User: The target is DNA polymerase gamma from Alphaproteobacteria.

Target sequence: MIRNSLAALGLVAALSGCTTFSNMDKGLDALQGQPIEAAFAKMGMPNSEGILAGHKVYIWSNAYSMTMPTPQTTNYQGTVGTTPYSGTASTTAWKTSEYECTIRLFVDENERINNYDYSGNIGGCGTYSSRLKPRH

Starting binder: GFTAEQLEKIMFPIIGYLEDLFDEDEIEELIEELEEILEDAGLDKELSEEEFNKYLDMFEKILKKYVGEEYKKIIEEVIKYIKEEYIRQAQQ

Modelled complex:
């Protein structure tokens, strides 16, 4: 017999953003010392390449916006005669969010990866992070 | 045609849009379930329209497990919109 059924809405502190970037770091660290072709195999061809202060760099990037519906909740209360009432109402609002990711891989004179940086958010970087994770 | 790369490019932004609703463990679980969908689909394989829609339906079910009731109908409409948009683009 189940004695207590708790439909508790637990408030969980969000540590958003940290997990995806940690996996990105692990994946890019694993590429260090490898030929640049290892990055092509995992992330596809770069969007651009260039030379920065004498060092060759390969750049992957995406950027886009997405407009998504989001519920809005309105609390209401009042009376009908002497009888109180209360409740909530739900409506839809449209929210536009921007997603981006830029990954730069630097190579030495032998085209081996020797440094990196990146920036972005989960919506932009998730695909790169997922592709960089080791798979068996 | 339709591809698993297109699924990937749809699914991660939706997770990013909803990320404030989830804690870190839930995000990891969502990403793992998404990766199972993508592995089943095969990233470089062409998908029929039916297969593409099936994978979007699987993603819809996954999202609904993690969100509150107020989001469930919204997720249904978003997935429906995406299916319709990709069908329209494929017919051009």

Model: All structures and binding outcomes here are predicted from models of the complex, not measured.

User: Is the binder worse after D20S?

Model: No, it is predicted to bind about the same. Neither Asp nor Ser at this helix 1 position makes a steady contact with the target, which may explain the indifference. The starting design stays.

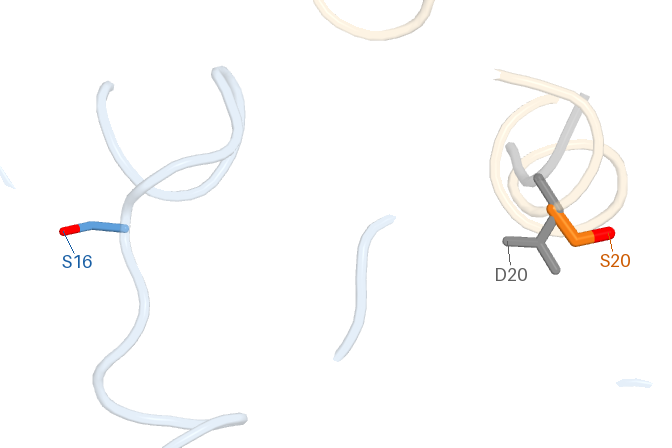
D20S near target Ser16, with the old side chain gray, the new one orange and target residues blue. The close-ups each come from a single predicted structure, whose polar contacts are dashed; only those that persist from model to model count as bonds in the text.

User: What does E8S do to affinity?

Model: It raises predicted affinity greatly. In helix 1, Glu8 lies against target Thr127 and forms a salt bridge with target Arg131. Ser8 gives up that bridge and hydrogen-bonds to Thr127, while binder Glu35 and Leu43 gain contact with target Ser130. A short polar side chain may let this target helix settle closer. This mutant becomes the best design so far.

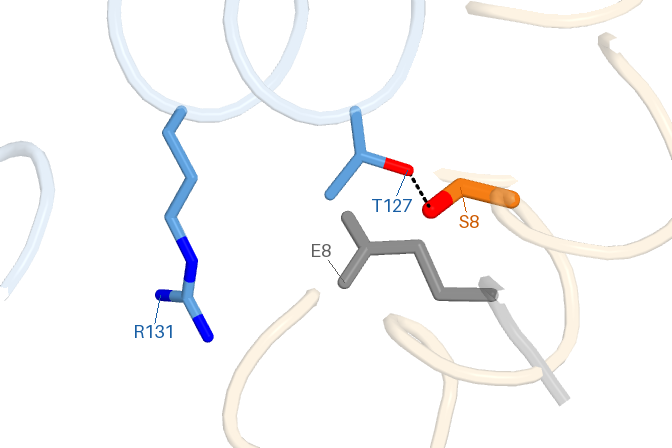
E8S with target Thr127 and Arg131.

User: Does binding rise after I27Y/I31M?

Model: No, predicted binding falls. Both helix 2 isoleucines only graze target Ile122. Tyr27 does no more, and although Met31 rests against it, binder Glu35 loses its packing on target Ser130. The contacts don't single out either mutation, and both are dropped.

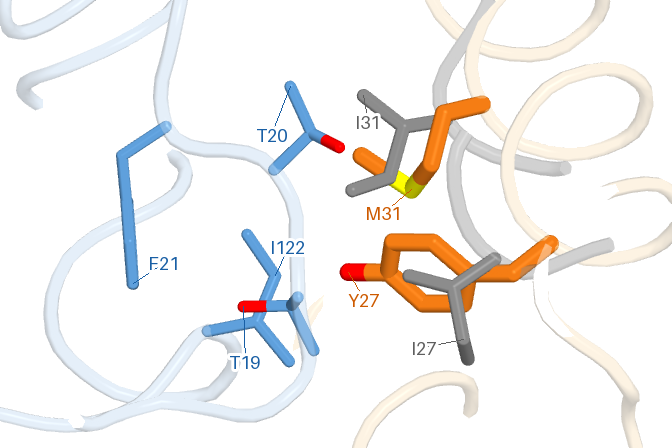
I27Y/I31M with target Thr19, Thr20, Phe21 and Ile122.

User: Is G16Q worse than the best design so far?

Model: No, it is predicted to bind better. Gly16 in helix 1 hardly reaches target Tyr99. Gln16 lies against the target's Tyr99, Asn121 and Ile122 and hydrogen-bonds to the backbone of Ile122 and Gly123. It seems to fill an empty space with an amide that suits the exposed backbone. G16Q is kept.

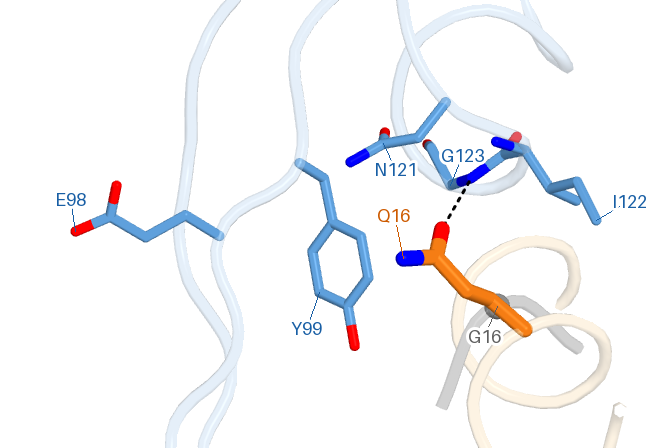
G16Q with target Tyr99, Asn121, Ile122 and Gly123.

User: How does L38E affect affinity?

Model: It sharply reduces predicted affinity. Leu38 in helix 2 just brushes target Ser130. Glu38 hydrogen-bonds to it, but binder Ser8 loses its hydrogen bond to target Thr127. Leucine may help hold the binder's helices together in a way a charged residue cannot, so it stays.

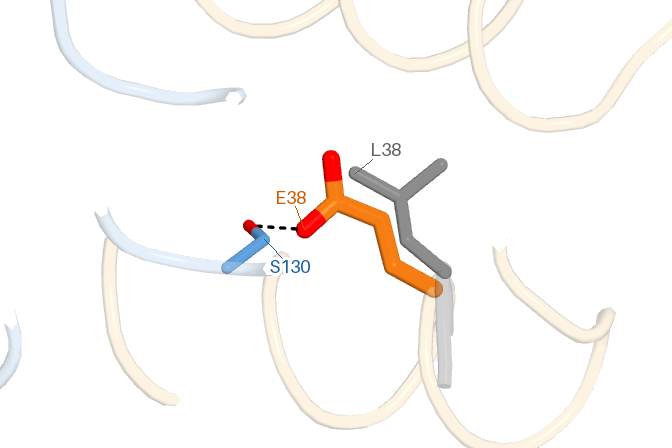
L38E beside target Ser130.

User: Determine whether binding rises after E77Q.

Model: No, it stays flat in the prediction. Glu77 in helix 4 skims target Pro71, and Gln77 sits against it more fully. That extra contact apparently adds little, and the mutation is not kept.

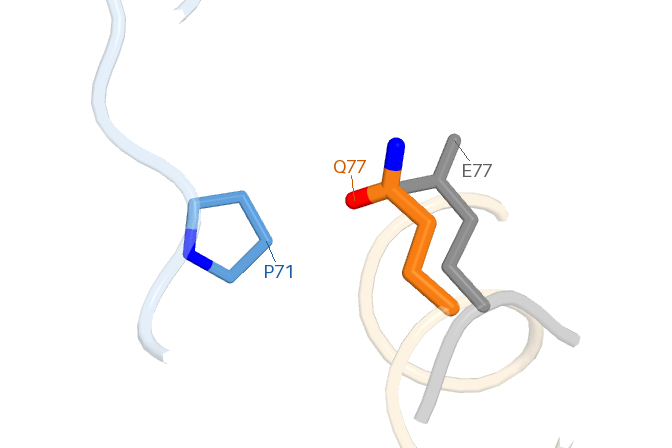
E77Q beside target Pro71.

User: Does L38Q make a worse binder?

Model: Yes, it is predicted to bind worse, though less severely than L38E. Gln38 makes fuller contact with target Ser130 than leucine does, yet the bond from binder Ser8 to target Thr127 disappears again. Since a neutral amide also hurts, polarity itself may be the trouble. Leu38 stays.

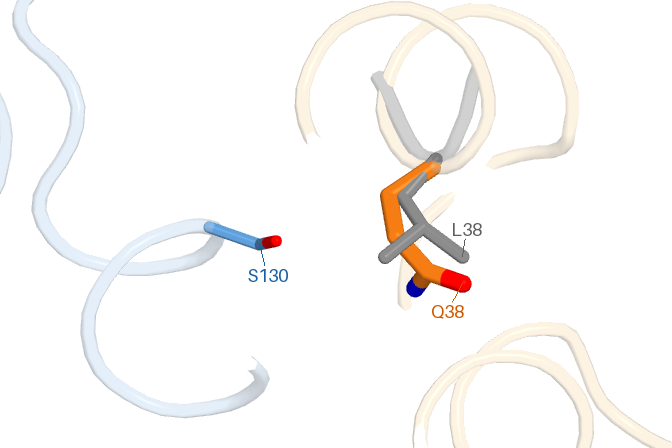
L38Q beside target Ser130.

User: What does K9I/D44N do to affinity?

Model: Predicted affinity drops steeply. In helix 1, Ile9 keeps Lys9's backbone hydrogen bond to target Tyr64 but no longer packs against it. In the binder's loop, neutral Asn44 loses Asp44's salt bridge to target Arg131, and neighboring Leu43 leaves target Ser130. Either mutation could be responsible, and neither is kept.

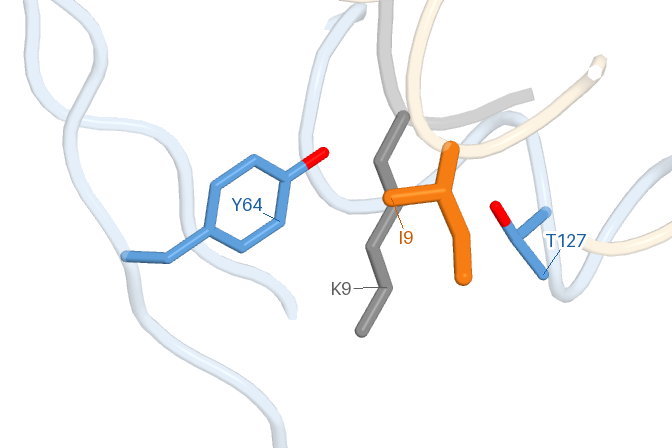
K9I with target Tyr64 and Thr127.

User: Does binding rise with Y17H/E28D?

Model: Yes, predicted binding rises. In helix 1, His17 retains Tyr17's contact with target Met68 and its hydrogen bond to the backbone of target Pro69, while trading a bond to target Thr70 for packing against target Lys95. In helix 2, Glu28 scarcely meets the target, whereas the shorter Asp28 hydrogen-bonds to target Thr19 and its backbone. The credit can't be divided, and both carry forward.

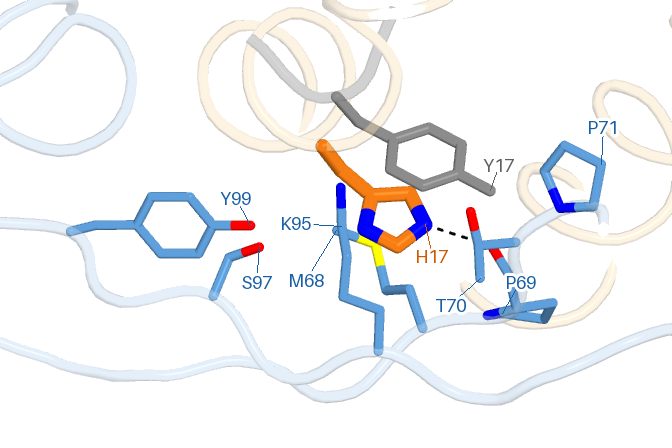
Y17H with target Met68, Pro69, Thr70 and Lys95.

User: Is the binder worse after P13A/L21Y?

Model: No, it is predicted to bind better. Pro13 touches the target's Tyr64, Met66, Tyr99 and Gly123. Ala13 retains only Tyr99, but adds a backbone hydrogen bond to it and suits a helix better than proline. Further along helix 1, Tyr21 rests on target Pro71, which Leu21 only grazes. Binder His17 also gains a hydrogen bond to target Ser97. Either mutation may contribute, and both are kept.

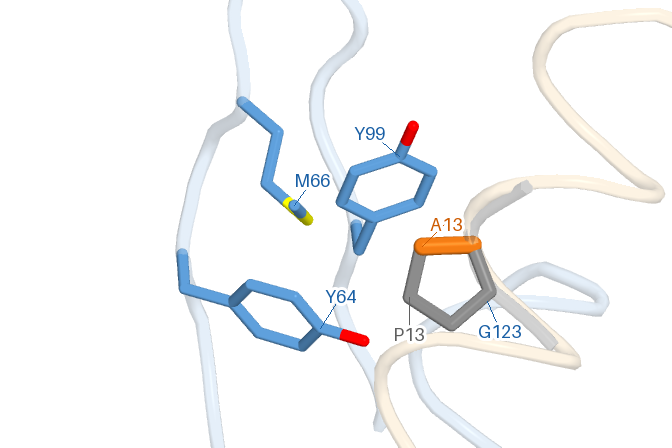
P13A with target Tyr64, Met66, Tyr99 and Gly123.

User: What happens to affinity with Y21K?

Model: Predicted affinity goes down. Lys21 largely loses the contact that Tyr21 has with target Pro71, and binder His17 loses its bond to target Ser97. Aromatic rings stack well on proline, which may be why tyrosine outdoes a flexible, charged chain here. Tyr21 stays.

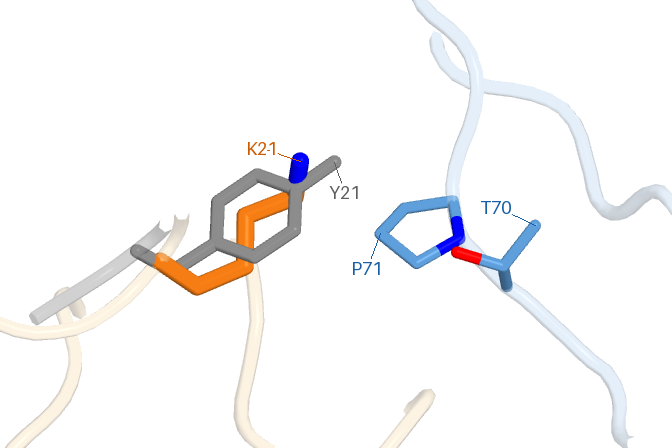
Y21K with target Thr70 and Pro71.

User: Determine whether H17I/L38Q increases binding.

Model: No, predicted binding falls a long way. Ile17 touches target Met68 and Thr70 but loses His17's hydrogen bonds to the target's Pro69, Lys95 and Ser97. Gln38 bonds to target Ser130, while binder Ser8 again loses target Thr127. L38Q hurts on its own, so the share due to H17I is uncertain. Both are dropped.

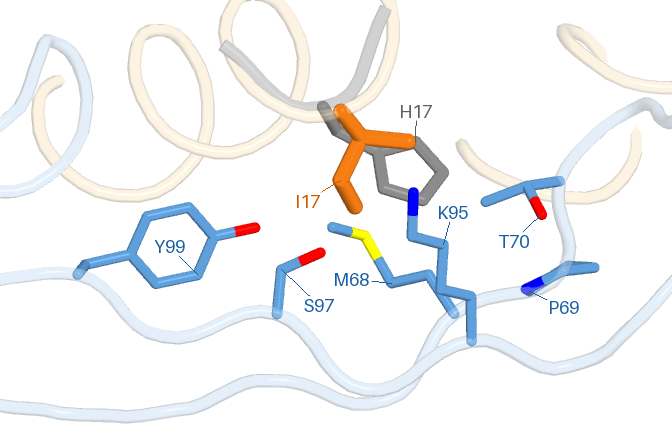
H17I with target Met68, Pro69, Thr70, Lys95 and Ser97.

User: Is E35I/Y71F worse than the best design so far?

Model: Yes, it is predicted to bind worse. Glu35 in helix 2 hydrogen-bonds to target Ser130 and forms a salt bridge with target Arg135. Nonpolar Ile35 can do neither and leans on target Lys133 instead. In helix 4, Phe71 touches target Pro71 as Tyr71 does. The lost polar contacts are a plausible cause, though not an isolated one. Neither mutation is kept.

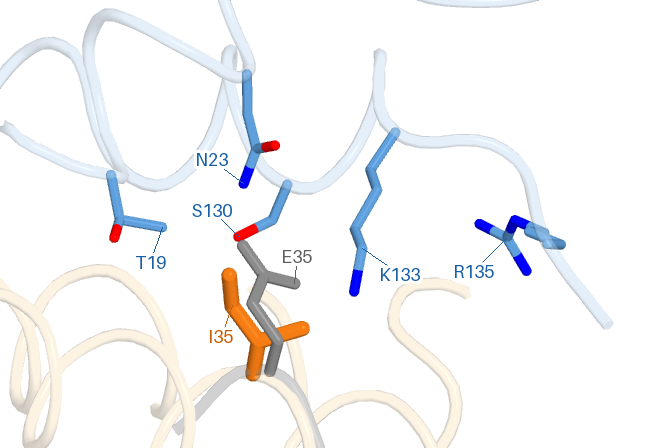
E35I with target Ser130, Lys133 and Arg135.

User: What does A13Q/Y71M do to affinity?

Model: It reduces predicted affinity. Gln13 keeps Ala13's contacts with target Tyr99 and adds a hydrogen bond to target Tyr64, but binder Lys9 loses its backbone bond to that tyrosine. Met71 still meets target Pro71, now without an aromatic ring. Either could be the cause, and both are dropped.

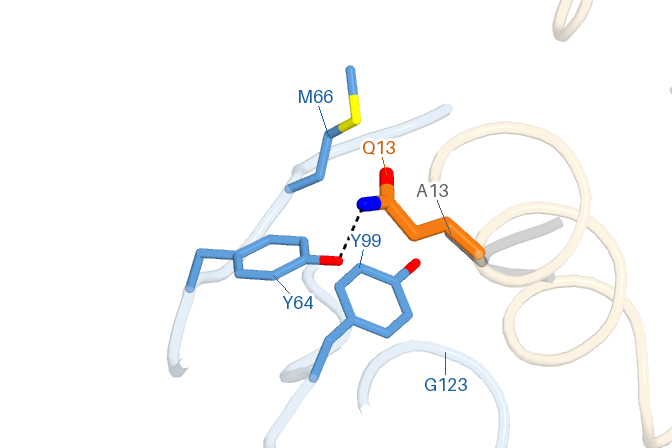
A13Q with target Tyr64, Met66 and Tyr99.

User: Does binding rise after I74V?

Model: No, predicted binding stays level. Ile74 in helix 4 covers the target's Pro69, Thr70 and Pro71. The smaller Val74 gives up Pro69, but apparently supplies enough nonpolar surface for the rest. Ile74 is retained.

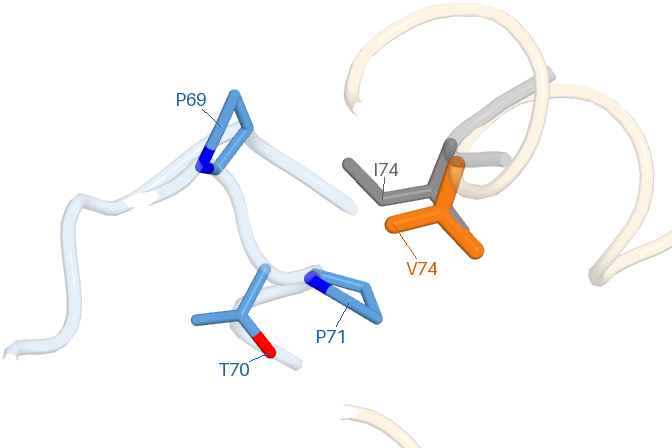
I74V with target Pro69, Thr70 and Pro71.

User: Does L43P/I74N make a worse binder?

Model: Yes, it is predicted to bind far worse. Leu43 in the binder's loop rests on target Ser130 and Arg131, whereas Pro43 has no lasting contact. Polar Asn74 keeps only target Pro71 from Ile74's patch. Nonpolar packing is lost in separate places, so the blame can't be assigned. Both are dropped.

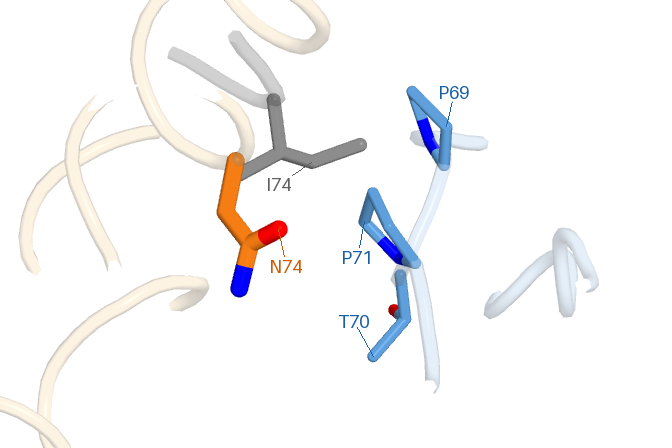
I74N with target Pro69, Thr70 and Pro71.

User: How does A13T affect affinity?

Model: It lowers predicted affinity. Thr13 hydrogen-bonds to target Tyr64 and touches target Met66 and Tyr99, but loses Ala13's backbone bond to Tyr99. Binder Lys9 loses its bond to Tyr64, as it does with Gln13. This suggests that larger polar side chains here displace existing contacts. Ala13 stays.

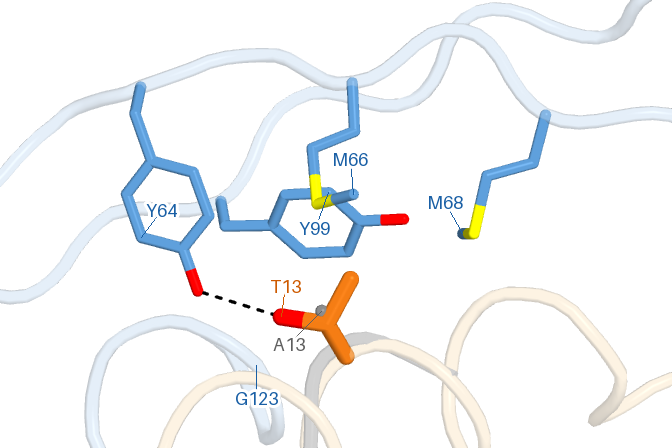
A13T with target Tyr64, Met66 and Tyr99.

User: Determine whether binding rises after E24N.

Model: No, predicted binding is about unchanged. Glu24 in helix 2 only brushes target Leu15 and Cys18, and Asn24 is just as loosely placed by target Ser16. The position seems peripheral, and the mutation is not kept.

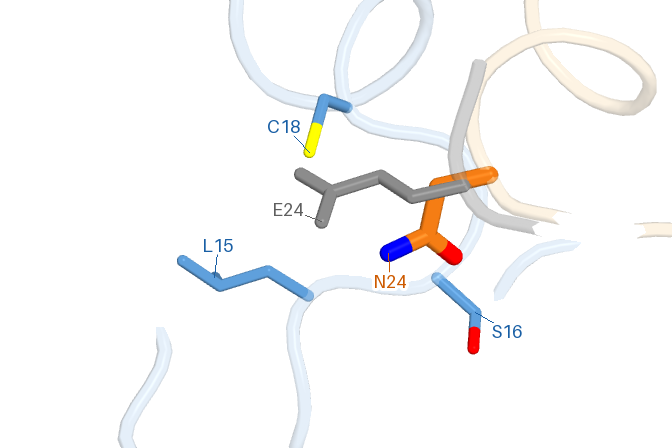
E24N with target Leu15, Ser16 and Cys18.

User: Which design is best overall, and what does this target want from a binder?

Model: The best carries E8S/P13A/G16Q/Y17H/L21Y/E28D. It is predicted to bind far better than the starting design, with a confidently modelled interface.

Final binder: GFTAEQLSKIMFAIIQHLEDYFDEDEIDELIEELEEILEDAGLDKELSEEEFNKYLDMFEKILKKYVGEEYKKIIEEVIKYIKEEYIRQAQQ

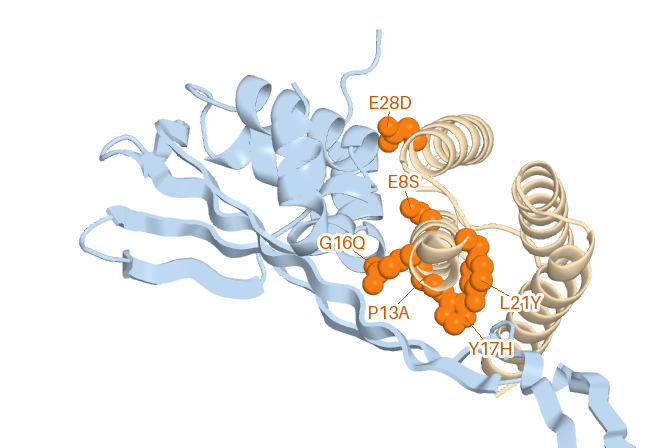
The final complex, with the target pale blue, the binder pale orange and side chains that differ from the start as orange spheres.

The predictions favor an interface centered on binder helix 1, with a small polar Ser8 against target Thr127 and a Gln16 that reaches the target backbone around Gly123. Between them, they prefer a compact Ala13 by target Tyr99. They also favor an aromatic Tyr21 on target Pro71 and, on the evidence of paired mutations, a hydrogen-bonding His17 among the target's strands.

Elsewhere, the favored design has acidic Asp28, Glu35 and Asp44 facing the target's Thr19, Arg135 and Arg131, respectively. Its nonpolar Leu43 covers target Ser130, and Ile74, for which valine does about as well, sits by target Pro71. These preferences also rest mostly on paired mutations. Binder positions 20, 24 and 77 tolerate the substitutions tried.

The predictions argue against Glu or Gln at binder position 38, Thr and possibly Gln at 13, and Lys at 21. At 13 and 38, a new hydrogen bond to the target comes with the loss of existing ones, so extra contacts are favored when they leave their neighbors largely intact.